The target is a nuclear transport factor 2 family protein from Actinomycetes bacterium.

Target sequence: MRDNSSMLSDRFRTAVENGRIGQAGELFREDATFRSPVLFKPYQGREQVLKVLRAAERVLGLAGSFRYVHQLEDPVDRVAMLEFVTEVDGKQVEGIDKVTFDDEGRIRELKVMLRPASALQAVGARMAEEFPLVGLGLPN

Starting minibinder: GPMTEAERQAELKNLRRRYRNAAGWKKAAEAKLAELKRKYAAGDPKVDKYDVEDQATMVLLWGLRMNILADQRRKVEQ

Folding the sequences together gives this model.
Amino acid sequence: MRDNSSMLSDRFRTAVENGRIGQAGELFREDATFRSPVLFKPYQGREQVLKVLRAAERVLGLAGSFRYVHQLEDPVDRVAMLEFVTEVDGKQVEGIDKVTFDDEGRIRELKVMLRPASALQAVGARMAEEFPLVGLGLPN
Amino acid sequence: GPMTEAERQAELKNLRRRYRNAAGWKKAAEAKLAELKRKYAAGDPKVDKYDVEDQATMVLLWGLRMNILADQRRKVEQ
């Protein structure tokens, strides 16, 4: 509150924008979860979350076309909403990263939502192709 | 800039390989879906309806990847 330029989600944002989020395990709880925009069940555990994020680095162009256009954070509930835009397979992608933090400021949950349907399909198909390359299956 | 012929042939080889890989993964995903459907129908407590739905989504996604790769290959062949 008194540090009006410092949000819990700033470290997350910086890691994403630098294309290093898949290597930033210290930001996450050991039991962190990831909720994808296409599968119902979450990925459980920091190791799985980092695998998903390493795939996302390539698919969403985190060091390229990807940019955050809004960042909002509720300091009471420790929840951030970061709106992004990017391009995948020539499709414009709009999305929201919802990040929930624990009392120590570590990420408990990352949930990603996307629009429109054509973007969701393109991103989902590209993520599926990356899963074997990062050693990822379906969520358990 | 426009691709050289060597670059074009390398990209076609890459797209064909990715297409074959996606086809193999789709087949594996279909087999897993059939397995999960059987377990769910039999009341296996470790398989719920969302396990089946998520696996069906994976089959769909691999099919979409194949279609996208085929379209990309056709564009390079032109």

All structures and binding changes here were computed, and none was checked by experiment.

The first candidate combined D54G, T57P and R65M in the binder's second helix. Asp54 had hydrogen-bonded to the target backbone at Phe40 and Lys41, Thr57 had touched target Leu39, and Arg65 had formed salt bridges with target Asp89 and Glu129. This binder was predicted to grip far more loosely than the start. No reliable pose emerged, but glycine and proline both plausibly destabilized the helix.

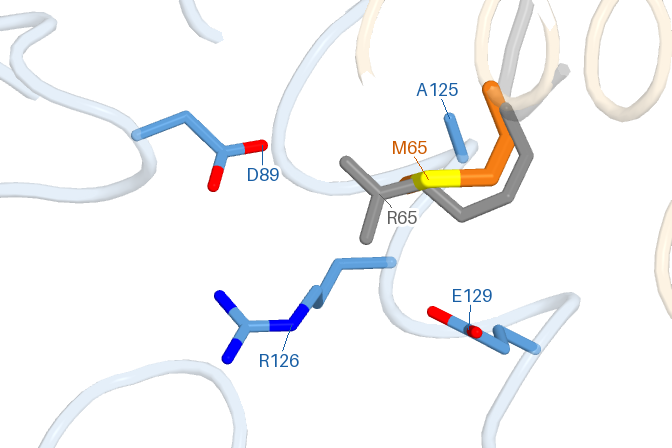
R65M overlaid on the earlier pose near target Asp89 and Glu129, with the old side chain gray, the new one orange and target residues blue. The close-ups each come from a single predicted structure, whose polar contacts are dashed; the text counts only contacts that most of the models share.

Q55G removed a second-helix side chain that had rested against target Leu138. The modelled complex was tighter, making this the best design so far. Gly55 only grazed Leu138, while binder Lys32 now reached it and binder Leu61 gained target Ala128. Losing bulk may have let the neighbors settle closer.

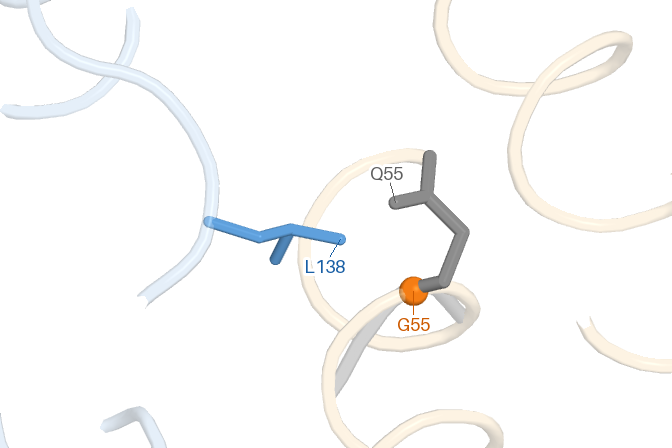
Q55G beside target Leu138.

Next came W25I, W62R and L69N. Both binder tryptophans had touched target Pro132, Trp62 also covered target Ala128 and Glu129, and Leu69 brushed Glu129. The calculation suggested much poorer binding. Ile25 kept Pro132, but Arg62 held only a hydrogen bond to the Ala128 backbone, and binder Met58 lost target Leu39. Reduced nonpolar packing was a likely cause, though no change was isolated.

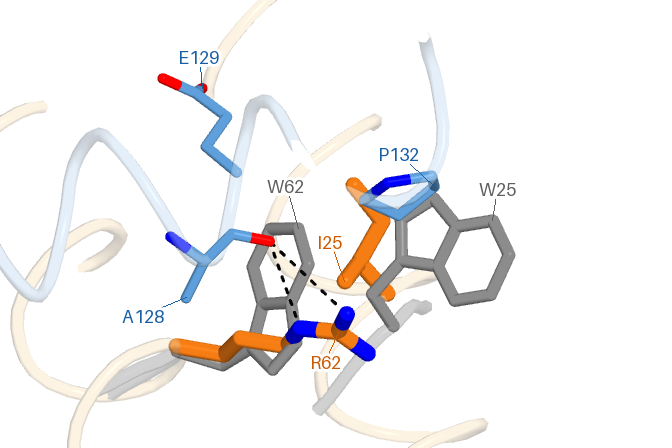
W62R and W25I with target Ala128, Glu129 and Pro132.

M58L altered a second-helix methionine that lay against target Leu39, Ala128 and Leu138. Predicted affinity stayed about level, and the change was not kept. Leu58 retained only Leu138, which binder Lys32 no longer touched. The contacts did not explain why these losses cost so little.

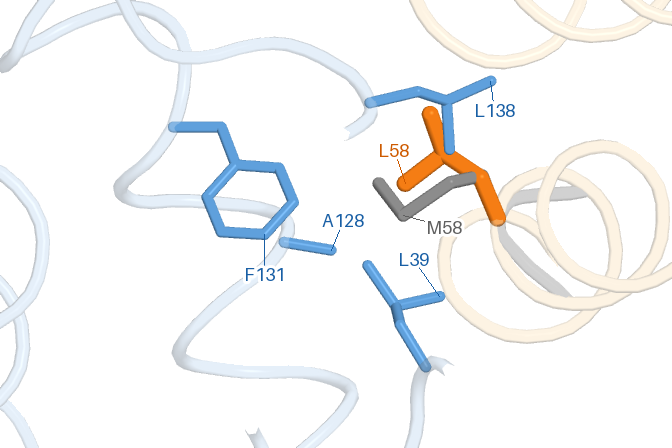
M58L among target Leu39, Ala128, Phe131 and Leu138.

R18Q and L69P changed two binder residues near target Glu129: Arg18 formed a salt bridge with it from the first helix, and Leu69 grazed it from the second. Next to the best design so far, this candidate was expected to bind far worse. Neither replacement held a stable contact. The lost charge pair and a helix-breaking proline could both have contributed.

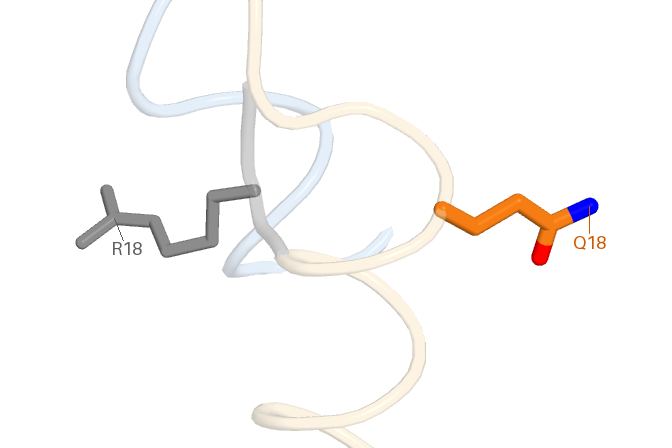
R18Q with the old binder overlaid on the new pose and no target residue near enough to draw.

G55A and L61F enlarged binder Gly55, at the edge of target Leu138, and Leu61, which lay across target Gly124, Ala125 and Ala128. The binder was predicted to hold about as tightly, so neither was kept. Ala55 still skimmed Leu138, while Phe61 exchanged Ala128 for target Val38 and Gln121, perhaps an even trade.

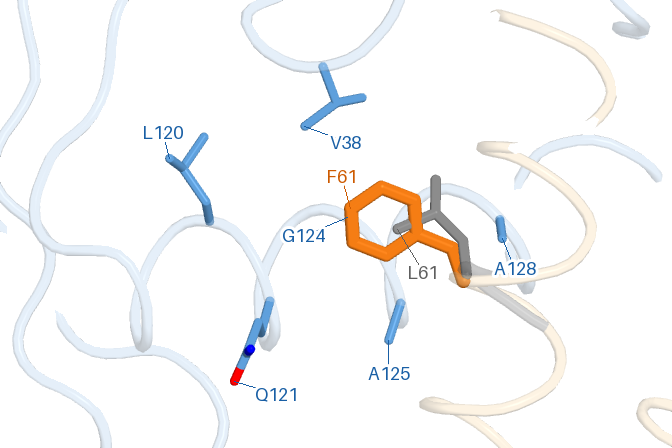
L61F with target Val38, Gln121, Gly124, Ala125 and Ala128.

K32E reversed the charge of the first-helix residue touching target Leu138. The modelled complex was likely no different in strength, and Lys32 stayed. Glu32 touched the same leucine, suggesting that charge mattered little there.

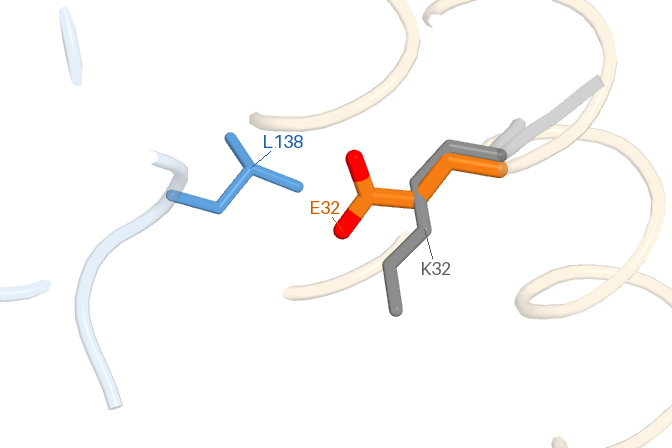
K32E beside target Leu138.

R65L and I68F came together in the second helix. Arg65 had bridged target Asp89 and Glu129 but sat near the positive target Arg126, while Ile68 lightly touched target Asp89, Ala122 and Ala125. The calculation pointed to better binding, and both were carried forward. Leu65 leaned on Glu129 and Phe68 on Asp89, although binder Leu61 lost some packing. Relief of charge repulsion may have outweighed the lost salt bridges, but the new ring could also have helped.

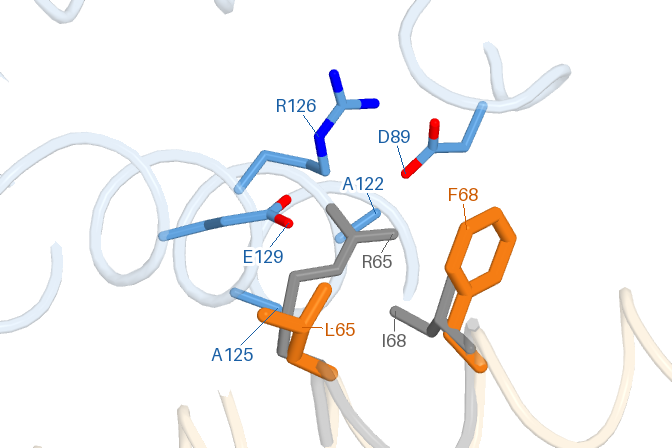
R65L and I68F with target Asp89, Arg126 and Glu129.

The next candidate carried W62Y, F68I and Q72K. Binder Trp62 had covered target Ala128, Glu129 and Pro132, Phe68 had touched target Asp89, and Gln72 had no lasting partner. Predicted affinity rose, and this became the best design so far. Tyr62 sat against Ala128 and hydrogen-bonded to its backbone, the restored Ile68 made only light contact, and Lys72 formed a salt bridge with Asp89. Binder Trp25 also gained target Glu129 and Leu133. The new polar interactions were plausible contributors, though neither was tested alone.

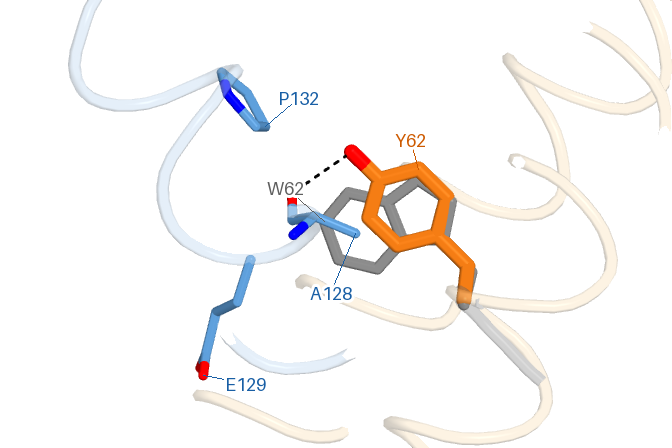
W62Y with target Ala128, Glu129 and Pro132.

L64V shortened a binder side chain resting on Gln121 and Ala125 of the target helix. This candidate was expected to bind about as well as the best design so far and was set aside. Val64 kept only Ala125, so reaching Gln121 appeared dispensable.

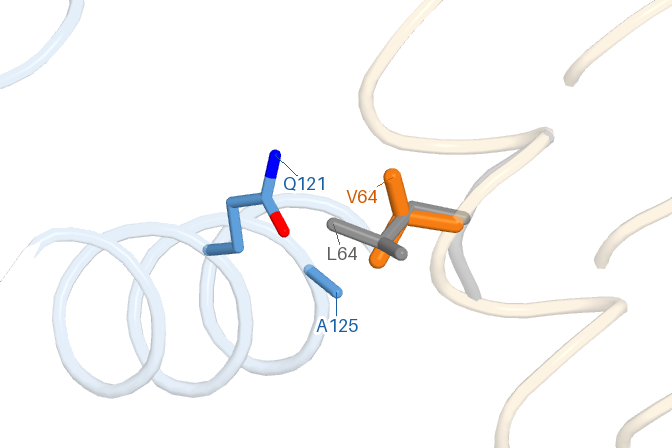
L64V with target Gln121 and Ala125.

Y50K and L64I changed that same leucine along with binder Tyr50, which lay against target loop residues Phe40 and Lys41. The predicted grip was about the same, and neither was adopted. Ile64 preserved the leucine's contacts and Lys50 kept only Phe40, suggesting some latitude at both positions.

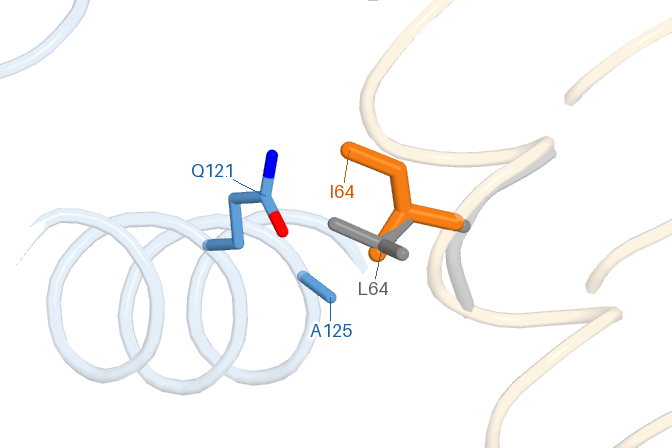
L64I with target Gln121 and Ala125.

I68L reshaped a binder residue that only skimmed target Asp89 and Ala125. The modelled complex was about as tight, so Ile68 stayed. Leu68 just brushed Ala125, consistent with a peripheral position.

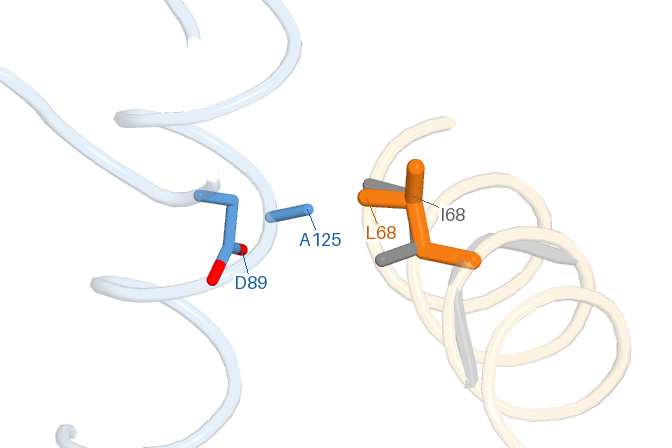
I68L near target Asp89 and Ala125.

G55A was then tried alone, adding a methyl group where the binder grazed target Leu138. The calculation suggested essentially unchanged binding, and glycine remained. Ala55 made similarly faint contact, so the site seemed to accept either small residue.

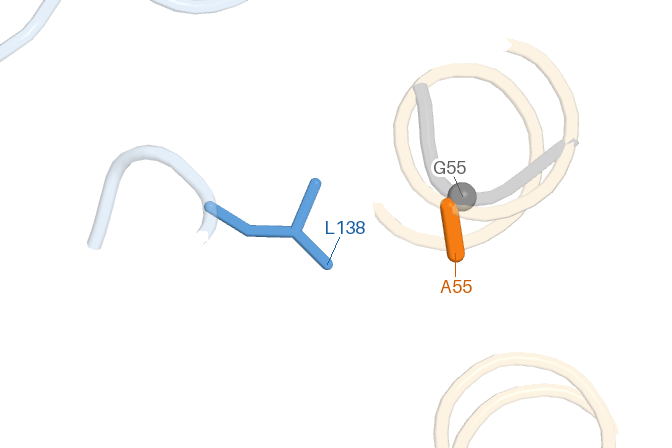
G55A beside target Leu138.

D48S, D51Y and L65F followed. Binder Asp48, in a loop, and Asp51, in the second helix, had both formed salt bridges with target Lys41, while Leu65 touched target Ala125 and Glu129. Predicted affinity fell sharply. Ser48 had no stable contact, Tyr51 merely leaned on Lys41, and Phe65 added target Arg126, while binder Trp25 lost target Glu129 and Leu133. Removing Lys41's acidic partners was a likely cost, though the bulkier Phe65 may also have shifted the fit.

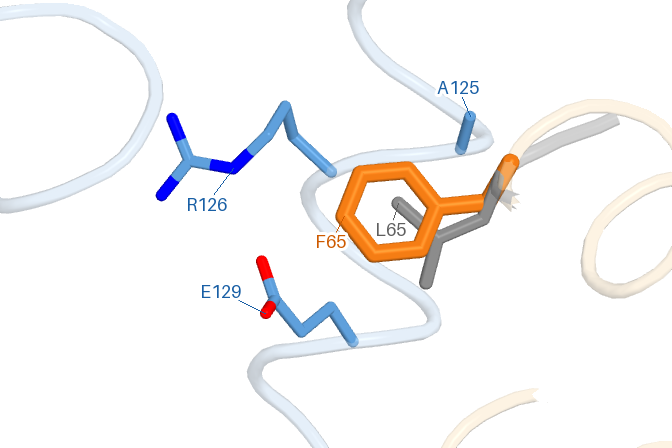
L65F with target Ala125, Arg126 and Glu129.

Y50D put an acid in place of the binder ring lying against target Phe40 and Lys41. The candidate was expected to bind about equally well and was not kept. Asp50 touched both residues, and binder Glu53 gained Phe40, so the ring appeared unnecessary.

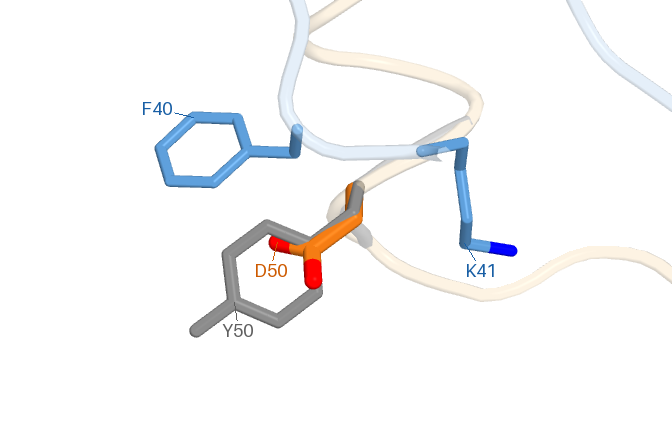
Y50D with target Phe40 and Lys41.

R18L, D54Q and K72R altered the binder's salt bridges to target Glu129 and Asp89, plus Asp54's hold on the target backbone at Phe40 and Lys41. This binder was predicted to hold on far more loosely. Yet Gln54 kept those hydrogen bonds and added one to target Pro139, and Arg72 still paired with Asp89. Leu18 only grazed Glu129, making that lost salt bridge a reasonable suspect, though the extra contacts did not prove Gln54 harmless.

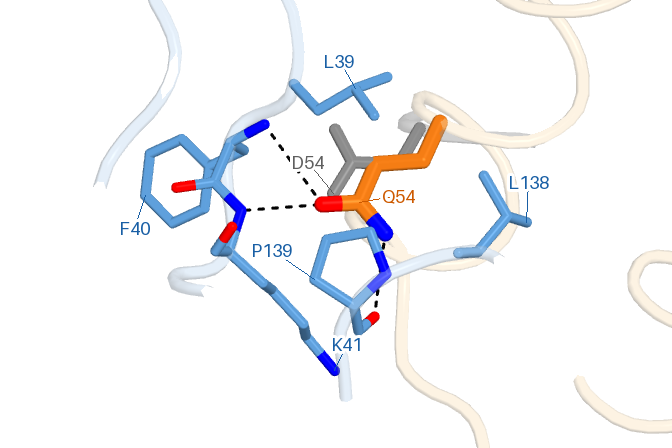
D54Q with target Leu39, Phe40, Lys41, Leu138 and Pro139.

W25Y shrank the first-helix ring spanning target Glu129, Pro132 and Leu133. The modelled complex was likely no tighter or looser, and Trp25 stayed. Tyr25 kept only Pro132, which may have been contact enough.

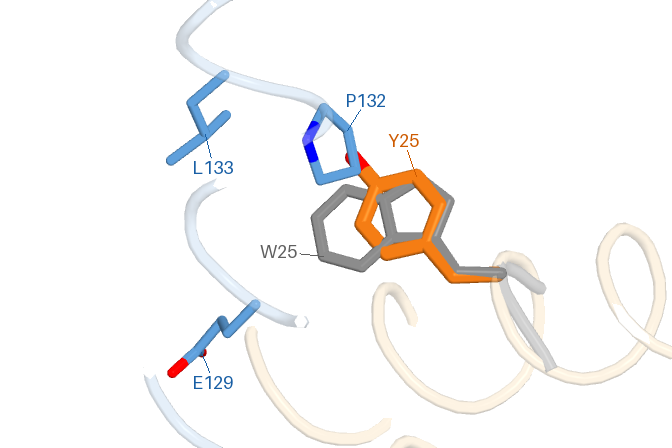
W25Y with target Glu129, Pro132 and Leu133.

D54F, G55D and M58H clustered in the second helix. Asp54 had bonded to the target loop backbone, Gly55 bordered target Leu138, and Met58 touched target Leu39, Ala128 and Leu138. The calculation indicated much poorer binding. Phe54 touched target Leu39 and Pro139 without the hydrogen bonds, Asp55 found no steady partner, and His58 kept only Leu39. Lost bonds and added polarity beside nonpolar residues could both have hurt.

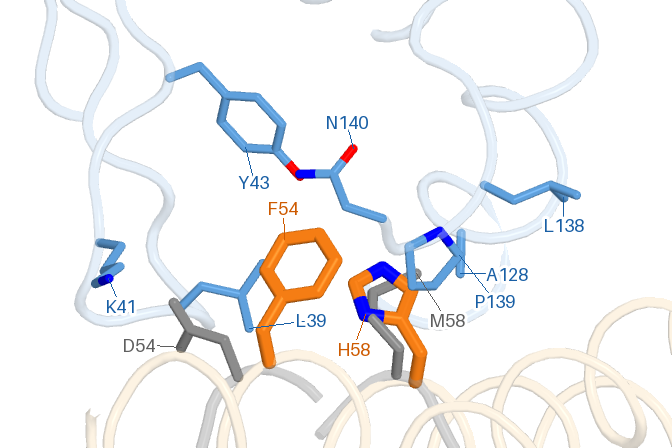
D54F and M58H with target Leu39, Lys41, Ala128, Leu138 and Pro139.

R18Y alone replaced the binder arginine that paired with target Glu129 near target Arg126. Next to the best design so far, it was predicted to bind worse, and Arg18 stayed. Tyr18 scarcely reached Glu129, and binder Lys72 now sat near the like-charged Arg126. This was the most direct sign that the salt bridge was useful.

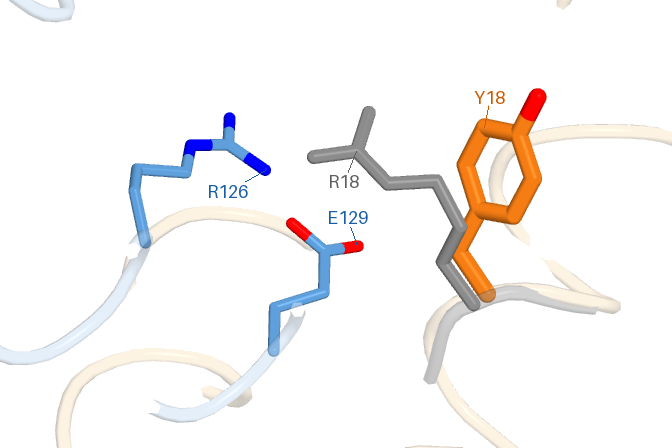
R18Y with target Arg126 and Glu129.

The best design overall carried Q55G, W62Y, R65L and Q72K. It had a confidently modelled interface and was predicted to bind far better than the start.

Final sequence: GPMTEAERQAELKNLRRRYRNAAGWKKAAEAKLAELKRKYAAGDPKVDKYDVEDGATMVLLYGLLMNILADKRRKVEQ

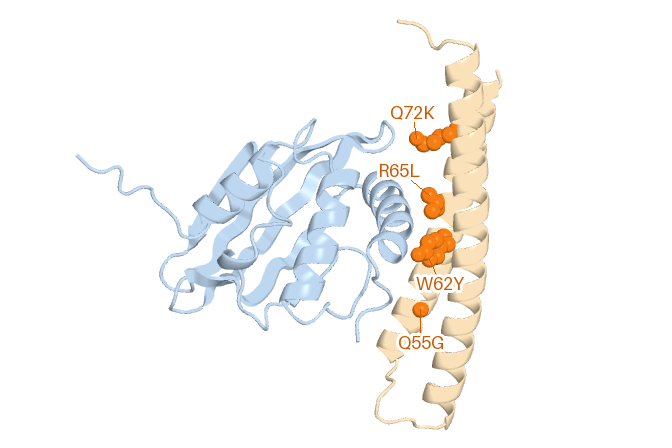
The final complex, with the target pale blue, the binder pale orange and side chains differing from the start as orange spheres.

The predictions favored a binder with a largely nonpolar second-helix face flanked by matched charges. At one end, binder Asp48 and Asp51 paired with target Lys41, and binder Asp54 held that loop's backbone. At the other, binder Arg18 and Lys72 paired with target Glu129 and Asp89, respectively. Of these, only Arg18 was changed alone. Between them, binder Thr57, Met58, Leu61, Leu64 and Leu65 covered target Leu39 and the target helix, while binder Tyr62 bonded to the target's Ala128 backbone. A small residue suited binder position 55, and either tryptophan or tyrosine served at 25, against target Pro132.

Binder positions 32, 50, 64 and 68 tolerated substitutions, as did 58 with leucine and 61 with phenylalanine. The predictions disfavored losing Arg18. They also disfavored combinations that put proline in the second helix, stripped the acids from around target Lys41, replaced Asp54, or brought charged residues into the nonpolar middle of the interface.